# Fitting a minibinder to a bacterial thioesterase

A site that mixes greasy side chains with charges and exposed backbone poses a double problem: a binder must cover the nonpolar surface without stranding the polar groups it buries. The target here is a multifunctional bacterial enzyme, acyl-CoA thioesterase I/protease I/lysophospholipase L1, and the binder is a 64-residue miniprotein. All structures and outcomes come from computation, not from experiment.

Target sequence: MAQAAPAIRILALGDSLTAGFGLAPEEAFPARLERALKAEGRDVSLINAGVSGDTTAGGKARLDWALAAKPQLAILELGANDGLRGLDPKLTHANLDSILKRFKAAGVPVLLAGMLAPPNYGKDFEAEFKAVFARLAVEHDVVFYPFFLDGVAGDARLCLPDGLHPNAKGVDVIVERILPSVRKLLERGKP

Starting design: MTREEAKNALGRKVAKFQFEGLDEEDFREAFYLRNFYQTGIDIPNPPVDVSDPEFKRRAVDYDL

Co-folded model of the target and the binder:
Amino acid sequence: MAQAAPAIRILALGDSLTAGFGLAPEEAFPARLERALKAEGRDVSLINAGVSGDTTAGGKARLDWALAAKPQLAILELGANDGLRGLDPKLTHANLDSILKRFKAAGVPVLLAGMLAPPNYGKDFEAEFKAVFARLAVEHDVVFYPFFLDGVAGDARLCLPDGLHPNAKGVDVIVERILPSVRKLLERGKP
Amino acid sequence: MTREEAKNALGRKVAKFQFEGLDEEDFREAFYLRNFYQTGIDIPNPPVDVSDPEFKRRAVDYDL
Repeated sequence: MAQAAPAIRILALGDSLTAGFGLAPEEAFPARLERALKAEGRDVSLINAGVSGDTTAGGKARLDWALAAKPQLAILELGANDGLRGLDPKLTHANLDSILKRFKAAGVPVLLAGMLAPPNYGKDFEAEFKAVFARLAVEHDVVFYPFFLDGVAGDARLCLPDGLHPNAKGVDVIVERILPSVRKLLERGKP
Repeated sequence: MTREEAKNALGRKVAKFQFEGLDEEDFREAFYLRNFYQTGIDIPNPPVDVSDPEFKRRAVDYDL
């Protein structure tokens, strides 16, 4: 069977939400996104580089390892743990900025997925944290999806028993909602 | 309540923390759930200062 040109490799660099905590590998966000894109006739391969518990610092620390897969595109889904732990948004910004610069140096277009901060840290913290993602998307001219858990956060039917991590249905909702942004990412990767 | 059930209940408190915010009663419950999940020792109403920022931070310490 003759094969066409190799599939476009998309690196999904993220935390447990990318890794698929509590899910079978085929239920994880990268696998379900790959399935959805293939159903649209796209020849893509999603590389799951999610690590449960990672902050933006954690992702930065292993970026060279992730880039060894020679991805053509990337989806960057980090920062939820930074926000949850109340880490200084200036640190979150610096780490994501460094990651985005490294992808740019490698010629890898990026989709940046944002996250919201816990309200208990106060409105200034919430605004500053949210602004990290929006500002970086503009500064680096990357595709921006503002809230990775949009449509899933707060809906127990779409979460595992812990009410926090998406179940398989929740992942399918995330994929459905991020698809327009992923299509924009694919356009960025065309010669 | 099993320790696994406590872990799941703690997760639900963390989800509320992340997206809605917690009141002081929520932080007390999260701290109880965390200790029970981690140790198996059932100490309802532990003597904690719920206004302490370090207490609040530890009560919702959970990984994504």

At the start, the binder meets the target mainly through its first helix, the loop that follows, and its C-terminal tail. Each round modifies the best design so far, and only improvements are carried forward.

## Round 1: Q18W/L22G/F31R

Is the Q18W/L22G/F31R variant predicted to bind more or less avidly than the starting design? Less avidly.

Beforehand, Q18 in the first helix hydrogen-bonds to the backbone of target L116 and rests on target P118. The backbone of loop residue L22 bonds to target N120, while F31 in the second helix has no lasting contact. The variant cannot be placed reliably, and no single substitution can be blamed.

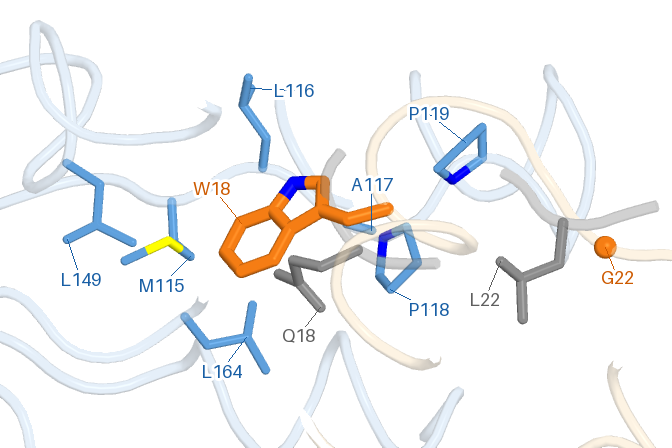
Q18W and L22G near target L116, P118 and P119, with old side chains gray, new ones orange and target residues blue. Here and below, any dashes link polar atoms that lie close in one sampled model; only those that persist from model to model count as bonds in the text.

## Round 2: R12S

Is R12S a predicted gain or loss for binding? Seemingly a loss.

R12, in the first helix, hydrogen-bonds to the backbone of target P161 and shares a backbone-to-backbone bond with target D162. With serine, no dependable complex emerges. Its side chain may be too short to reach target P161.

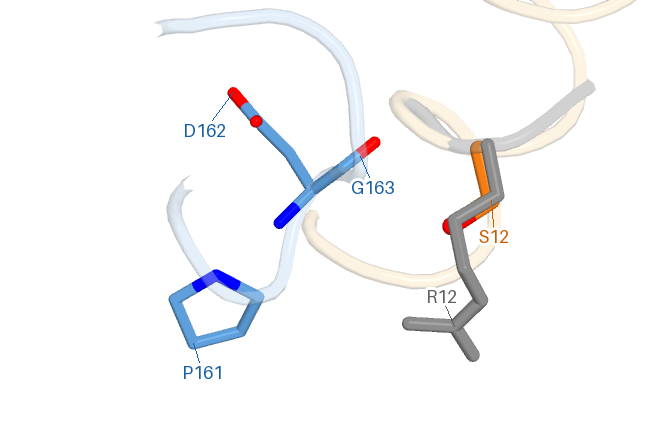
R12S beside target P161, D162 and G163.

## Round 3: R12Q

Does R12Q strengthen the modelled binding? No, it stays about the same.

Glutamine keeps both hydrogen bonds and leans on target D162, a contact that binder N8 gives up. This suggests that a long hydrogen-bond donor suffices here, even without a positive charge. R12 stays.

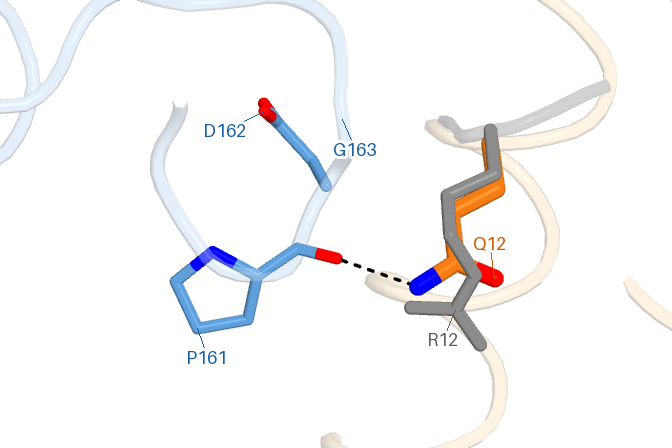
R12Q beside target P161, D162 and G163.

## Round 4: F17W

Is F17W predicted to improve on the best design so far? No, it is a large step backward.

F17, in the first helix, nestles among target L84, P118, N120 and Y121, whose hydrocarbon surfaces suit a phenyl ring. The tryptophan variant finds no convincing placement, perhaps because its double ring is too large for the space.

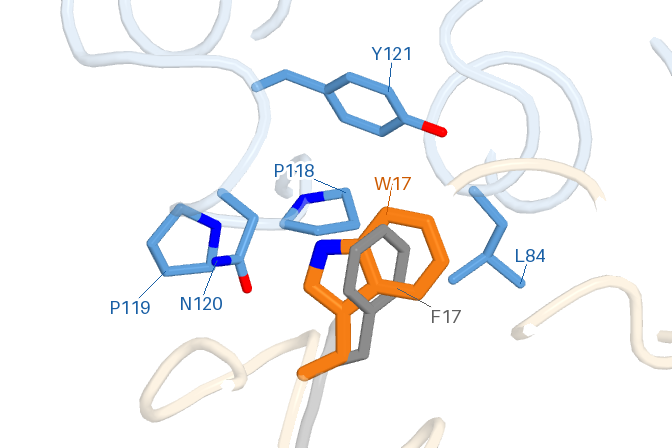
F17W among target L84, P118, N120 and Y121.

## Round 5: E20R

If we introduce E20R, should we expect the binder to improve? No, expect no meaningful change.

Glutamate and arginine alike only graze target P119 from the first helix. Charge seems to matter little at this edge of the interface, and E20 stays.

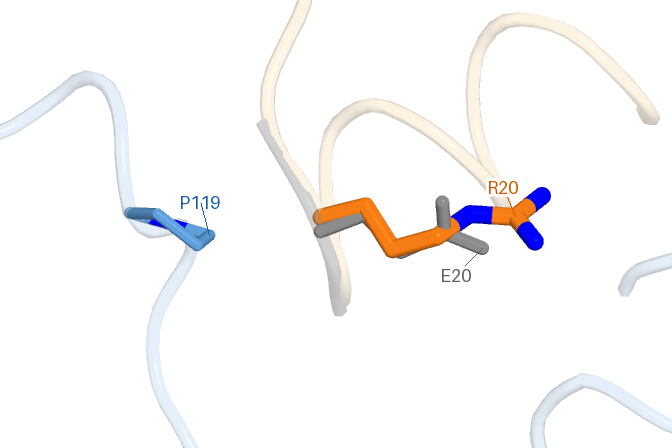
E20R near target P119.

## Round 6: L22N

Does L22N leave predicted binding better or worse? Far worse.

L22 bonds to target N120 through its backbone, which asparagine also has, yet the variant has no trustworthy pose. That contact does not explain the loss. Leucine's nonpolar side chain may help hold the binder's loop in shape.

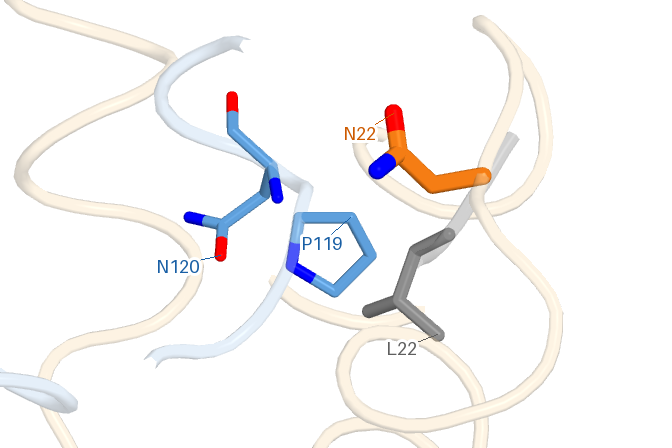
L22N near target P119 and N120.

## Round 7: L64R

Should the L64R variant bind more or less avidly than the best design so far? More avidly, by prediction.

This terminal residue keeps its backbone hydrogen bonds to target S16, G53 and N81. Leucine lies against target A80, L164 and H165, whereas arginine lies against target L17, L84 and L164 and adds a hydrogen bond to the L164 backbone. Its hydrocarbon stem and polar tip plausibly suit a greasy pocket with a free carbonyl. Although binder Q18 loses its contacts with target L116 and P118, L64R is carried forward.

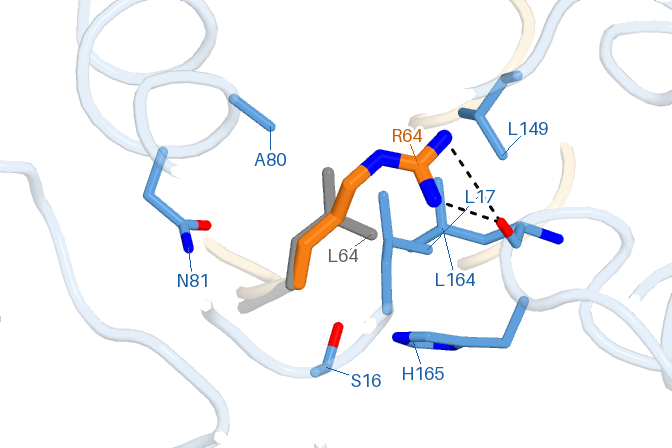
L64R among target S16, L17, A80, N81, L164 and H165.

## Round 8: E20P

Does E20P come out as a gain or a loss for computed binding? Seemingly a heavy loss.

E20 merely brushes target P119, yet the proline variant cannot be positioned with confidence. Since arginine is tolerated here, the likely cause is the backbone: proline lacks an amide hydrogen and can distort the first helix.

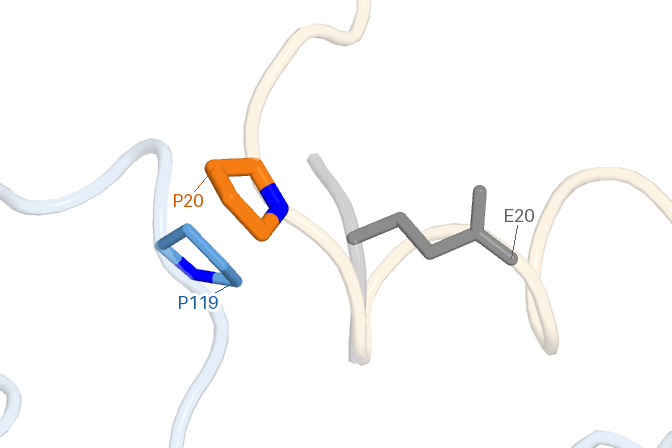
E20P near target P119, with the variant laid onto the earlier design's pose.

## Round 9: Q18L/K56R/R64I

Does Q18L/K56R/R64I strengthen predicted binding? Yes, it does.

Q18 by now touches only target L84, and leucine adds target P118, a good nonpolar match. In the third helix, K56 has no stable contact and R56 just skims target N120. I64 keeps arginine's packing against target L17, L84 and L164 and adds A80. Its backbone still bonds to target G53 and N81, but the hydrogen bonds to target S16 and L164 go, as does binder V14's contact with target L164.

Better nonpolar packing may outweigh those losses, though the credit cannot be divided. All three substitutions are carried forward.

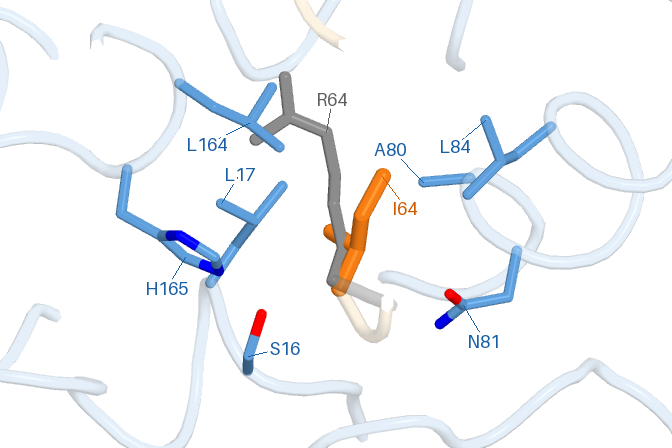
R64I among target L17, A80, N81, L84 and L164.

## Round 10: F17V/L18I/L22Y

Is F17V/L18I/L22Y a predicted improvement? No, it is a major setback.

Binder F17 and L18 both cover target L84 and P118, and binder L22 bonds to target N120. The variant yields no reliable arrangement. Valine is much smaller than phenylalanine, β-branched residues suit helices less well, and tyrosine adds bulk to the loop, so any of the three could contribute.

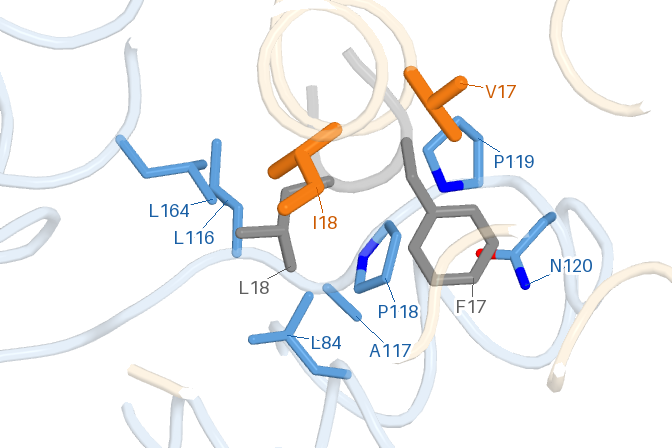
F17V and L18I near target L84, P118, N120 and L164.

## Round 11: F36L

Should we expect F36L to improve the binder? Yes, an improvement is expected.

Neither residue at this second-helix position makes steady contact with the target, and binder V14 loses its touch on target L84. The contacts do not explain the gain, which might arise within the binder's own fold. F36L is carried forward.

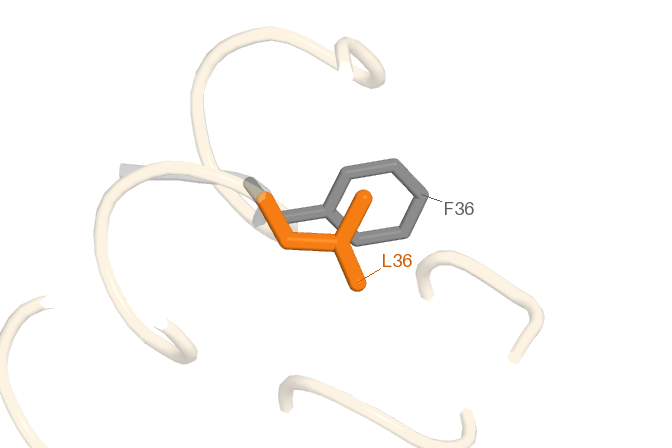
F36L, with no target residue close enough to be drawn.

## Round 12: I64S

Is modelled binding better or worse with I64S? Much worse.

Isoleucine's packing against target L17, A80, L84 and L164 disappears, along with its backbone hydrogen bonds. Serine only grazes target S16, S52, G53 and H165. Next door, binder D63 loses its contact with target G53 and its salt bridge to target R85. Leucine, arginine and isoleucine all offer substantial hydrocarbon, which seems necessary to seat the tail.

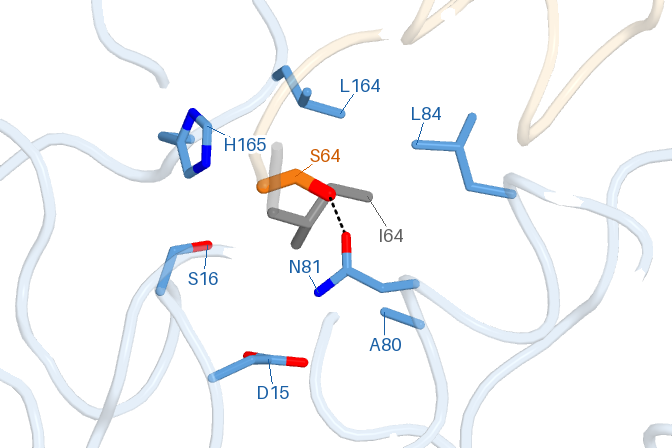
I64S among target S16, A80, N81, L84, L164 and H165.

## Round 13: P47E

Is the P47E variant expected to bind more or less avidly? About equally avidly.

Neither proline nor glutamate engages the target from this loop. Binder V14 regains its contact with target L84 to no evident benefit, and P47 stays.

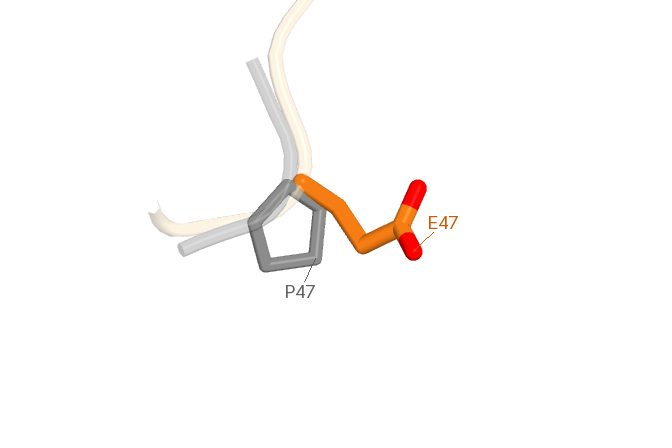
P47E, with no target residue near enough to show.

## Round 14: D26E

Would D26E be a gain or a loss for predicted binding? Seemingly neither; it is a wash.

The substitution lengthens an acidic side chain in the second helix, with no lasting target contact before or after. Binder V14 again picks up target L84, and D26 stays.

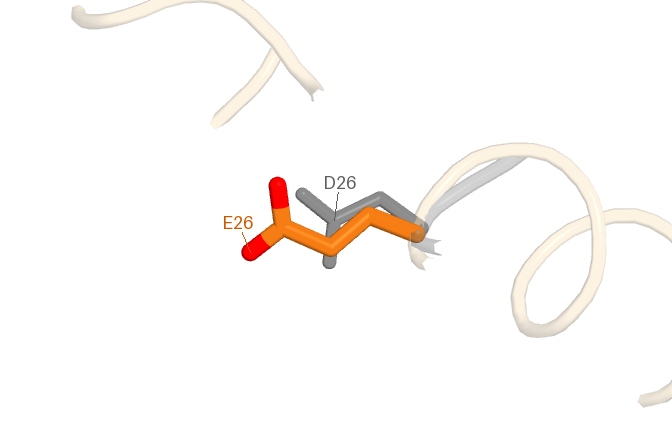
D26E, with no target residue within drawing range.

## Round 15: L22F

Does L22F strengthen computed binding? No, it weakens it.

The backbone bond to target N120 survives and binder V14 gains target L84, but binder F27 no longer rests on target N120. The ring may disturb the junction of the loop and second helix. Together with L22N, this suggests that both leucine's shape and its nonpolar character matter.

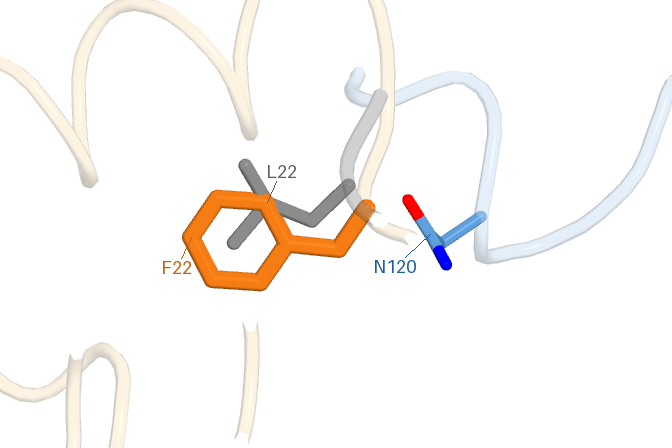
L22F near target N120.

## Round 16: R12E/G21A/L22F

Is R12E/G21A/L22F predicted to surpass the best design so far? No, it falls far behind.

Beforehand, binder R12 bonds to target P161 and D162, loop residue G21 brushes target P119 and N120, and L22 bonds to target N120. Afterward, no credible pose remains. L22F is already unfavorable alone, and the share of each substitution cannot be read from this round.

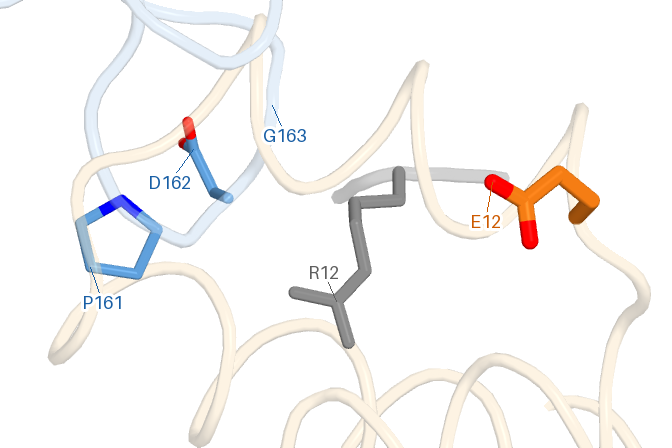
R12E near target P161, D162 and G163, with the variant laid onto the earlier design's pose.

## Round 17: R12E

If we introduce R12E alone, should we expect improvement? No, expect a steep decline.

The backbone-to-backbone bond with target D162 persists, but the bond to target P161 is lost. Unlike arginine and glutamine, charged glutamate cannot donate a hydrogen bond to a carbonyl, and target D162 may also repel it. This substitution alone could account for the previous round's decline.

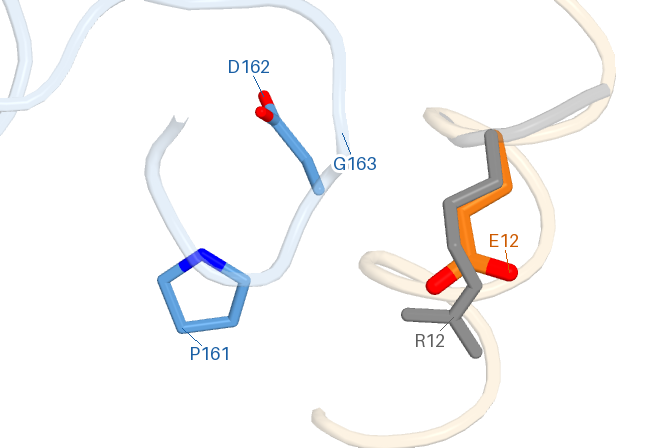
R12E beside target P161, D162 and G163.

## Round 18: A15L

Does A15L leave expected binding better or worse? Far worse.

Both side chains sit against target L164 from the first helix. With leucine, binder V14 also reaches target L84 and binder F19 reaches target L116, so lost contacts do not explain the result. The extra bulk may strain a closely fitted spot, and A15 stays.

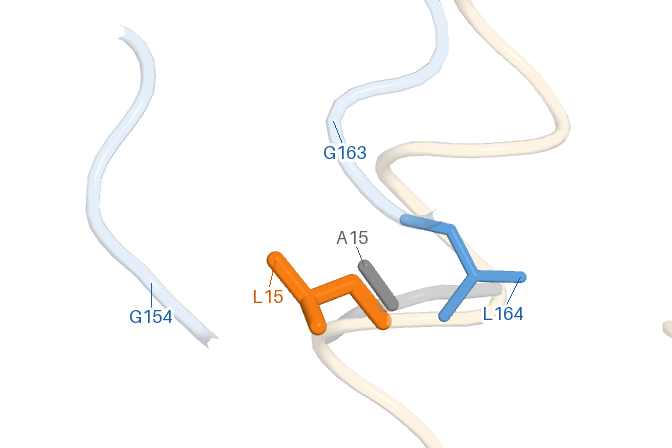
A15L near target G154, G163 and L164.

## What this target wants from a binder

The best design overall carries Q18L/F36L/K56R/L64I and is predicted to bind far better than the starting design, with a confidently modelled interface.

Final design: MTREEAKNALGRKVAKFLFEGLDEEDFREAFYLRNLYQTGIDIPNPPVDVSDPEFRRRAVDYDI

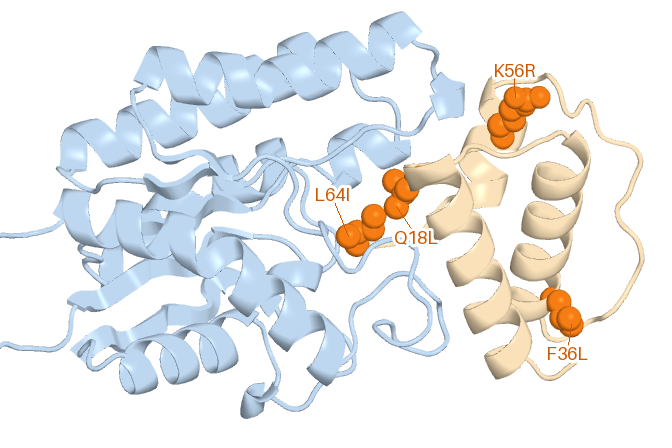
The final complex, with the target pale blue, the binder pale orange and the side chains of Q18L/F36L/K56R/L64I as orange spheres.

The predictions favor a tail anchored by a sizeable, hydrocarbon-rich side chain at position 64. Isoleucine fits among target L17, A80, L84 and L164 while its backbone bonds to target G53 and N81. Alongside it, binder D63 pairs with target R85 and binder Y62 bonds to target D162, though neither is varied here.

In the first helix, they favor a long hydrogen-bond donor, arginine or glutamine, at 12, a small residue at 15 and phenylalanine at 17. Leucine at 18 suits target L84 and P118, although its effect is never isolated, and the unvaried F19 covers target F147, L149 and A153. Leucine is also preferred at 22 and 36, possibly for the binder's own shape.

The predictions argue against serine at 64, serine or glutamate at 12, added bulk at 15 or 17, proline at 20, and asparagine or phenylalanine at 22. Peripheral substitutions such as E20R, D26E and P47E are expected to change little.